Student: What is the target?

Tutor: It is a response regulator receiver domain-containing protein from Dyadobacter, possibly just one domain of it. The site spans a helix, a neighbouring loop and the start of another helix, with strand residues alongside. All structures and binding effects here are computed, and none is measured.

Student: The target sequence is: MKIPPFEVAIVDDNALVRHATRYMLSNNNINIAFEAENGQDCIEKMQQSSQKPDIIVLDMEMPIMTGFQAAVILKKNWPLTKIIAFSGRDDSESIRDILAAGADFFLSKHSEPAAFISLVRSASGLV

The starting binder, a nanobody, is: DVQLVESGGGLVQPGGSLRLSCAASESIRSFSAMAWYRQGPGEQRELVAVIIFFGFTYYADSVKGRFTISRDNAKNMVYLLMSNLRPEDTAVYYCNRDDKPPWGQGTQVTVSS

Co-folded model of the target and the binder:
Amino acid sequence: MKIPPFEVAIVDDNALVRHATRYMLSNNNINIAFEAENGQDCIEKMQQSSQKPDIIVLDMEMPIMTGFQAAVILKKNWPLTKIIAFSGRDDSESIRDILAAGADFFLSKHSEPAAFISLVRSASGLV
Amino acid sequence: DVQLVESGGGLVQPGGSLRLSCAASESIRSFSAMAWYRQGPGEQRELVAVIIFFGFTYYADSVKGRFTISRDNAKNMVYLLMSNLRPEDTAVYYCNRDDKPPWGQGTQVTVSS
């Protein structure tokens, strides 16, 4: 098994979702760079970090700063960090808008947990 | 505000089963997560089980394999099916969506021989 050195940030306003996501990643030997409670919190942590995460798992449906707003800023300022957009809105128009905002990958909140881990590993790009 | 009301607790013998219910006053379809917590005598409230929107579940090690969390969006209900109960499962059980106040009154589960 190939284990690339990469780290994932978790951005979601719900503490229980963050806990479950942290558990899934840790049980699959994926390191956590940081957790953030909203888009603004994520931006601040990115600004303060000397080592940027390889992947940000970004909830698109957050208060304060939406995932759309955060994705635009993240892609402009840290283009090497991959963004996995996580959304309950999975119609064609919503997905198009999410990708246009700068997300590199999309994951429906209606998909299976195994799809989450598979996508995170794919998004790491082994690059 | 959404009110969450716990019920279904009681006194059971070791090895017994109970199903706890959490009734929500509003639709739970939009909730990102629902969880059960418990607080034993003189103990801190601890997370027992979580269910999030795509069906992923988390269980504390102490209850894994014995407890099952589930949700019924149509009935606005979240359940905790507890089996093979042990005395250390004795606690007041609470449901919550955010790990934040307000907390309900909870439902007492007592496991004793």

Numbering runs sequentially along each chain, not by an antibody scheme. The first candidate is F54I in the binder's CDR2, where F54 touches target M24, F86, K109, S111, E112 and P113. What happens?

Tutor: It is predicted to be deleterious. I54 keeps only target S111, E112 and P113, while binder F53 trades target F86 for H110. The smaller side chain probably fills less of this hydrophobic patch.

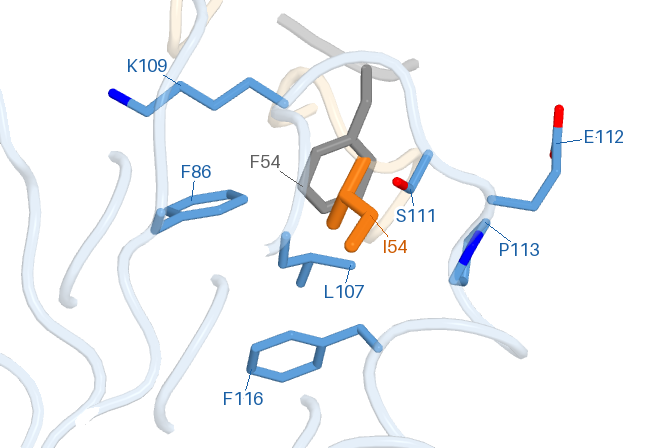
F54I near target F86, K109 and P113, with the old side chain gray, the new one orange and target residues blue. Dashes in these pictures mark polar contacts in a single prediction; a bond that most other predictions lack is treated as absent in the text.

Student: What about F56Y, also in CDR2? F56 lies against target A20, Y23, M24 and P113.

Tutor: This candidate is more likely to bind, by the model, and becomes the working design. Y56 keeps those contacts except Y23. The added hydroxyl could suit a partly exposed position, but these contacts alone don't explain the gain.

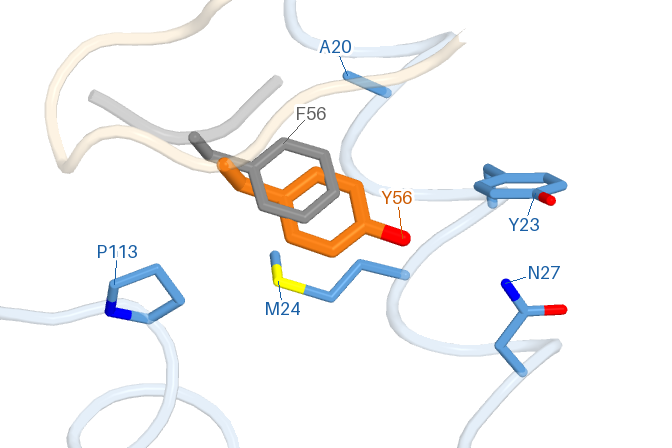
F56Y with target A20, Y23, M24, N27 and P113.

Student: Next is I52D/Y58T in CDR2. I52 rests on target V17 and A20, and Y58 on target H19 and Y23.

Tutor: The pair is predicted to be strongly deleterious, and no reliable complex emerges. Burying a charge against nonpolar residues is probably costly, and threonine removes a ring, but their effects can't be separated.

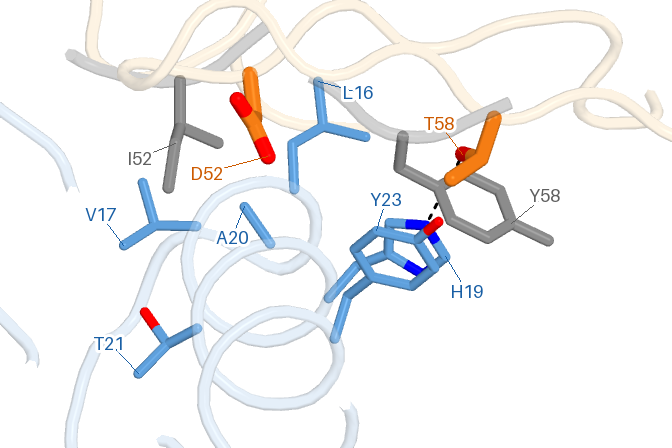
I52D/Y58T with target V17, H19, A20 and Y23.

Student: And Y58H alone, at that contact with target H19 and Y23?

Tutor: It is predicted to be neutral, so Y58 stays. Histidine touches both residues too, suggesting that a smaller ring can do the same job.

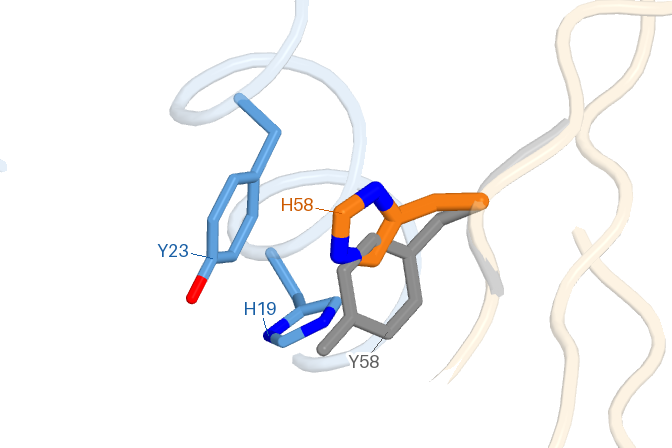
Y58H with target H19 and Y23.

Student: How about I52M/F54I? I52 meets target V17 and A20. In the working design, F54 contacts target M24, F86, E112, P113 and F116, with a backbone-to-backbone hydrogen bond to K109.

Tutor: By the model, this candidate is far less likely to bind. M52 swaps target V17 for M24, while I54 keeps the backbone bond and most of its neighbours. Binder A33 loses target L16, and binder F53 loses V17 and F86. The loop may sit less snugly, though neither substitution can be singled out.

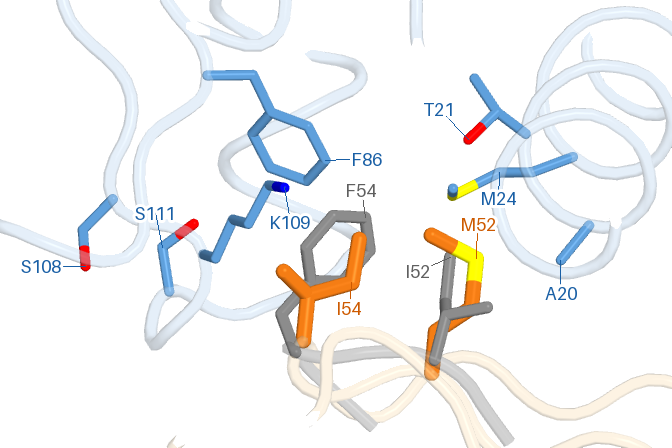
I52M/F54I with target A20, M24, F86 and K109.

Student: What of F54L/D99R? F54 occupies that same patch, and D99, in CDR3, touches target L16.

Tutor: The predicted effect is strongly deleterious, with no dependable placement of the binder. Losing the ring, reversing a charge beside the target's leucine, or both could be responsible.

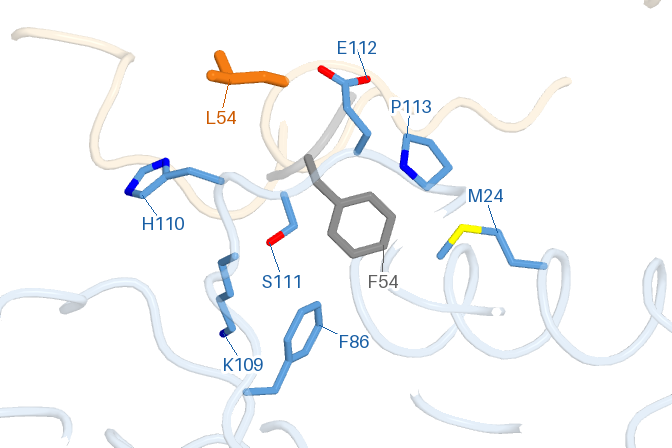
F54L with target M24, F86, K109 and P113.

Student: Consider R97A/D98E in CDR3. The backbone of R97 hydrogen-bonds to target N14, and D98 only grazes target N14, A15 and L16.

Tutor: That is predicted to be deleterious. A97 makes no lasting contact, E98 takes over bonding to N14, and binder L47 gains target L16. Alanine has the same backbone groups as arginine, so the lost bond may reflect a change in loop shape.

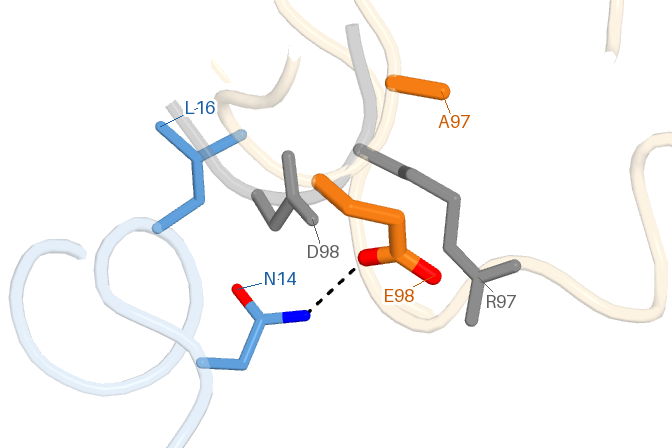
R97A/D98E with target N14 and L16.

Student: And G55V/N96R? G55 in CDR2 brushes target P113, and N96 in CDR3 brushes target L16.

Tutor: The model makes this one less likely to bind. V55 meets target E112 and P113, R96 stays marginal, and binder Y37 gains L16. However, binder F53 loses target V17, and F54 loses M24 and F86. Glycine may allow a turn that valine strains, though N96R could also contribute.

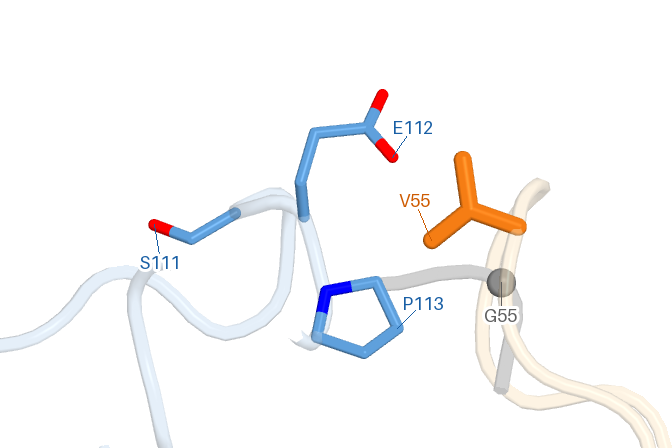
G55V with target S111, E112 and P113.

Student: Now S32D/F54I. S32, in CDR1, hydrogen-bonds to target K109, and F54 still sits among target M24, F86, P113 and F116.

Tutor: Together they are predicted to be beneficial, so the working design becomes S32D/F54I/F56Y. D32 forms a salt bridge with K109, despite the like charges of target D12, D13 and D59 nearby. I54 touches target M24, K109, S111, E112, P113 and F116, without the backbone bond. Since F54I alone was unfavorable in the starting design, the salt bridge is a plausible explanation, but S32D is not tested separately.

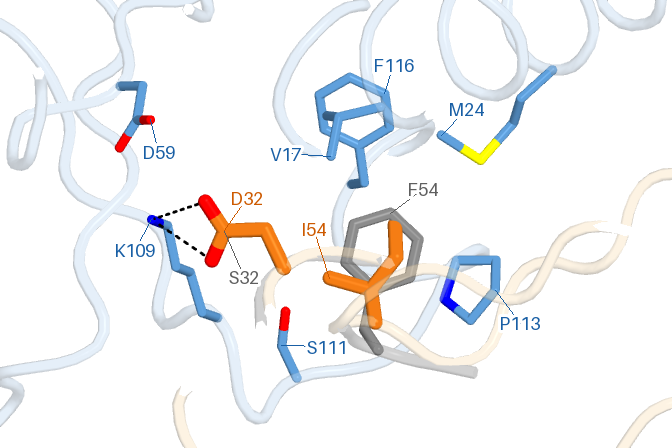
S32D/F54I with target M24, D59, K109 and F116.

Student: What does N96M do, given that N96 only skims target L16?

Tutor: It is predicted to be deleterious. M96 finds no consistent contact, and the hydrogen bond to target N14 passes from binder R97's backbone to D98. N96 may matter indirectly, by shaping CDR3.

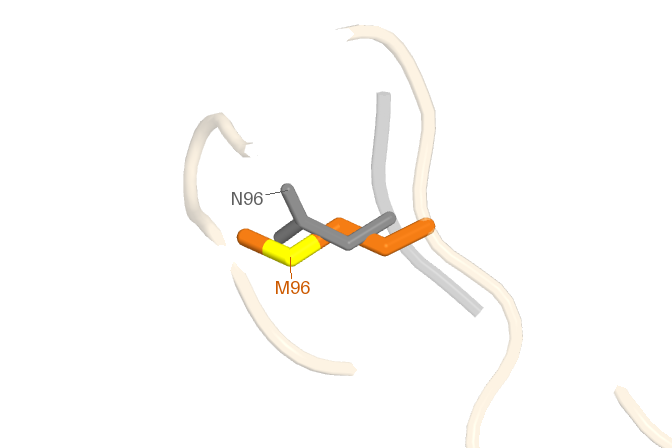
N96M, with no target residue close enough to be drawn.

Student: How does I52V/Y58H fare? I52 covers target V17 and A20, and Y58 covers target H19 and Y23.

Tutor: It is much less likely to bind, by the model. H58 keeps both partners, but V52 retains only A20. Binder I54 gives up target M24 and F116 while gaining H110, and binder D99 loses L16. Y58H was neutral earlier, so suspicion falls on the shorter valine.

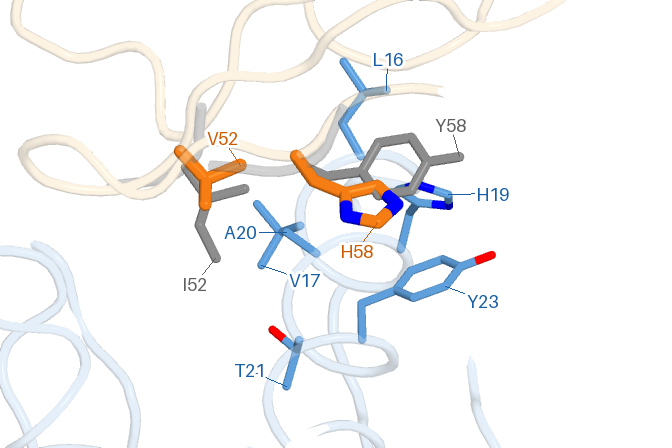
I52V/Y58H with target V17, H19, A20 and Y23.

Student: Then I54N/Y56L? I54 spans target M24, K109, S111 to P113, and F116. Y56 touches target A20, M24 and P113, and in the working design hydrogen-bonds to N27.

Tutor: The prediction is deleterious. N54 has only faint contacts, and L56 keeps its nonpolar partners but cannot bond to N27. The bond to target N14 again moves from binder R97 to D98. Weaker packing at 54 and the missing hydroxyl at 56 could each contribute.

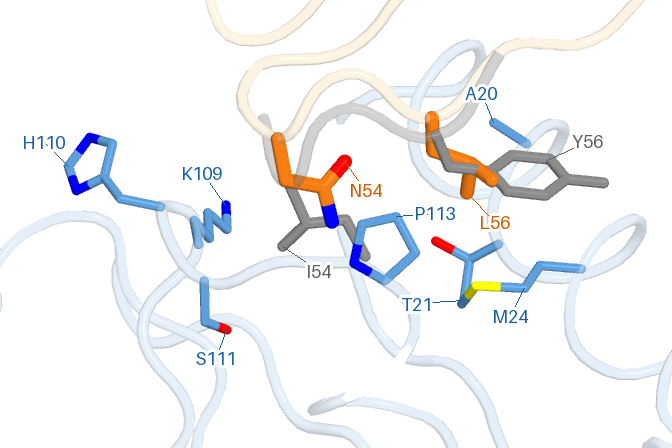
I54N/Y56L with target A20, M24, K109 and P113.

Student: What about D32E/G55A? D32 makes the salt bridge to target K109, and G55 lightly touches target P113.

Tutor: This is predicted to be highly deleterious. E32 keeps the bridge and adds target V17, while A55 grazes H110 and E112. But the binder shifts: its I52 loses target A20, and its F53 exchanges V17 and F86 for H110. A longer acid or a stiffer turn might displace it, so a salt bridge alone seems insufficient.

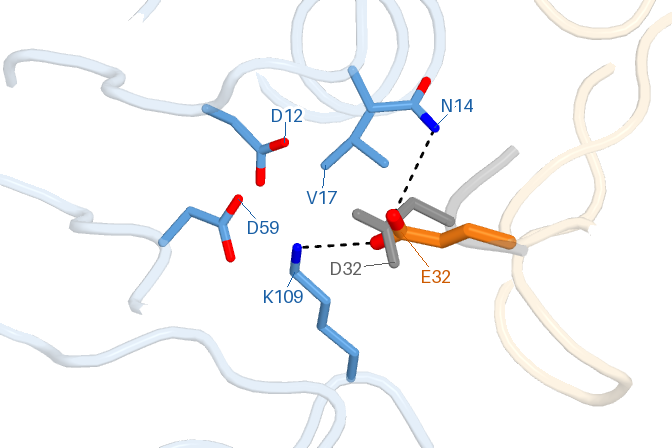
D32E with target D12, V17, D59 and K109.

Student: And I54T alone, where isoleucine reaches from target M24 to F116?

Tutor: By the model, it is less likely to bind. T54 holds only target P113. Threonine is branched like isoleucine but smaller and more polar, which suggests this patch needs nonpolar bulk.

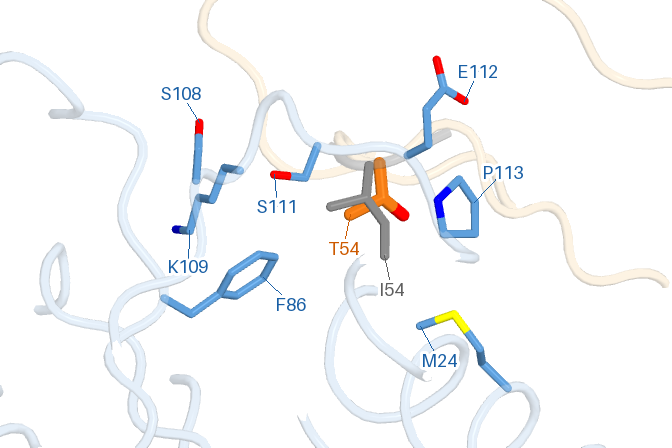
I54T with target M24, F86, K109 and P113.

Student: What if I52F puts a ring where isoleucine meets target V17 and A20?

Tutor: That is predicted to be strongly deleterious, and no trustworthy binding arrangement appears. The ring is probably too bulky for the space against the helix.

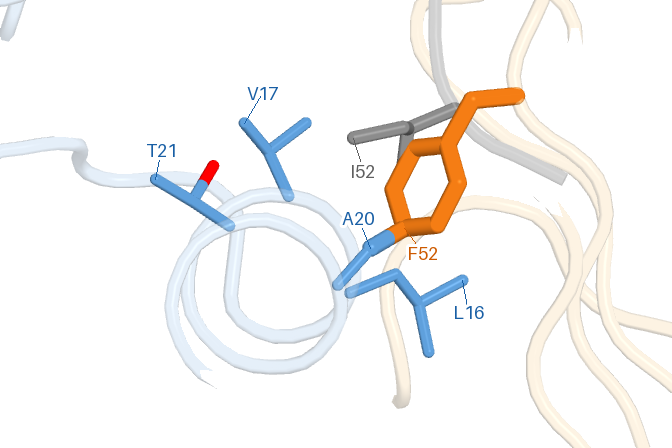
I52F with target L16, V17, A20 and T21.

Student: And I52V by itself, against the same V17 and A20?

Tutor: It too is far less likely to bind, by the model. V52 scarcely reaches either residue. Binder F53 loses target V17, and I54 loses M24 and K109, although binder K64 gains a hydrogen bond to target Y23. Removing one carbon has a large effect, so isoleucine's exact shape appears to seat the loop.

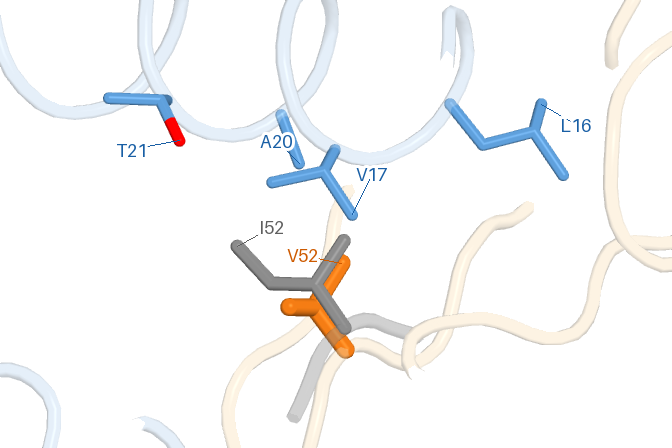
I52V with target L16, V17, A20 and T21.

Student: How about V50Y? V50, in CDR2, rests on target L16.

Tutor: The substitution is predicted to be deleterious. Y50 keeps L16 and adds target H19 and A20, hydrogen-bonding to H19 and the backbone of A20. Binder D98 also gains target N14 and A15. Yet binder L47 loses H19, and F53 trades V17 and F86 for H110. The large ring probably makes its contacts at its neighbours' expense.

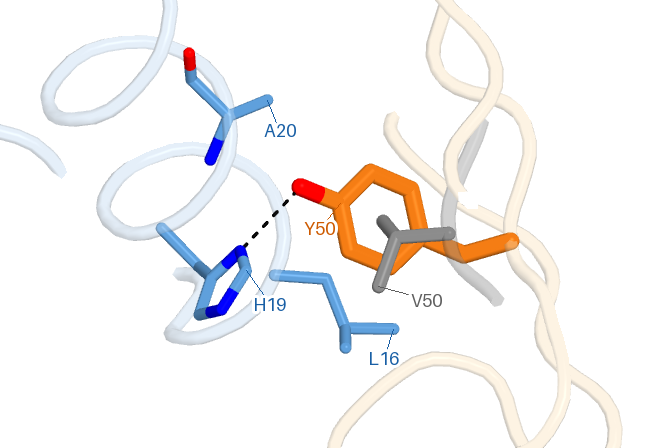
V50Y with target L16, H19 and A20.

Student: And F53R in CDR2, where F53 touches target V17, F86 and K109?

Tutor: It is predicted to be beneficial and joins the working design. R53 lies along target K109, despite their like charges, and hydrogen-bonds to H110. It gives up V17 and F86, and binder I54 loses P113. A long side chain with a polar tip may suit this loop better than a ring.

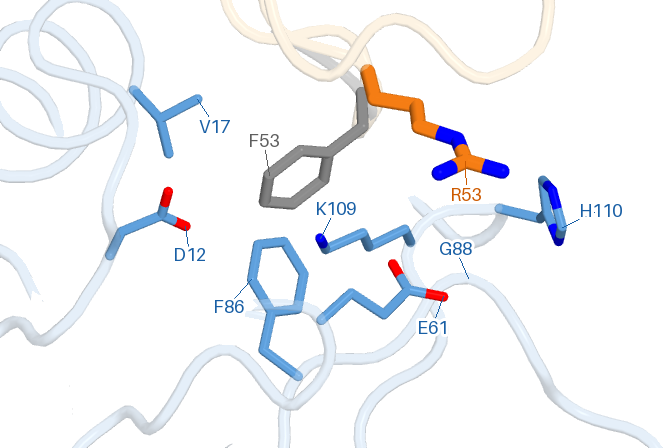
F53R with target V17, F86, K109 and H110.

Student: Which design is best overall?

Tutor: The one carrying S32D/F53R/F54I/F56Y. By the model, it is far more likely to bind than the start, and its interface is predicted with confidence.

Its sequence is: DVQLVESGGGLVQPGGSLRLSCAASESIRSFDAMAWYRQGPGEQRELVAVIIRIGYTYYADSVKGRFTISRDNAKNMVYLLMSNLRPEDTAVYYCNRDDKPPWGQGTQVTVSS

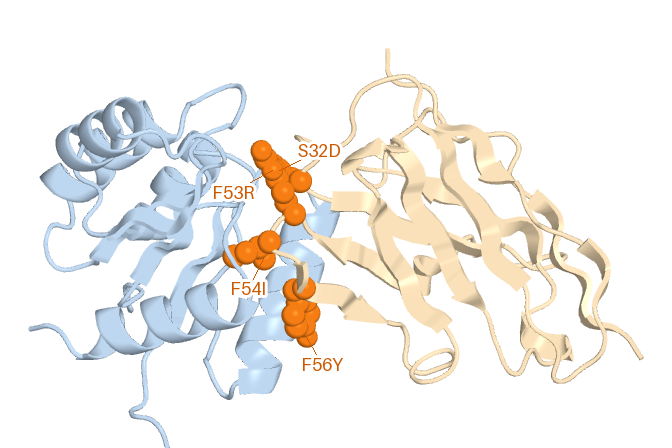
The whole final complex, with the target pale blue, the binder pale orange and side chains that differ from the start as orange spheres.

Student: So what does this target want from a binder?

Tutor: The predictions favor a close nonpolar fit along the target's helix. Binder A33, A35 and V50 surround target L16, and I52 fits V17 and A20, with every replacement tried at 52 faring much worse. Position 54 needs hydrophobic bulk near target F86 and F116: phenylalanine does better at the start, while isoleucine serves alongside D32 and Y56. Tyrosine at 56 offers packing and a hydrogen bond to target N27, and either tyrosine or histidine at 58 covers H19 and Y23.

Around target K109 and H110, the predictions favor aspartate at binder 32 and arginine at 53. They also favor leaving CDR3 as it is, with R97's backbone bonded to target N14 and D99 against L16. They argue against resizing 52, putting small polar residues at 54 or a large ring at 50, and, less certainly, replacing G55. Extra contacts at one position are no predicted gain if they unseat the neighbours.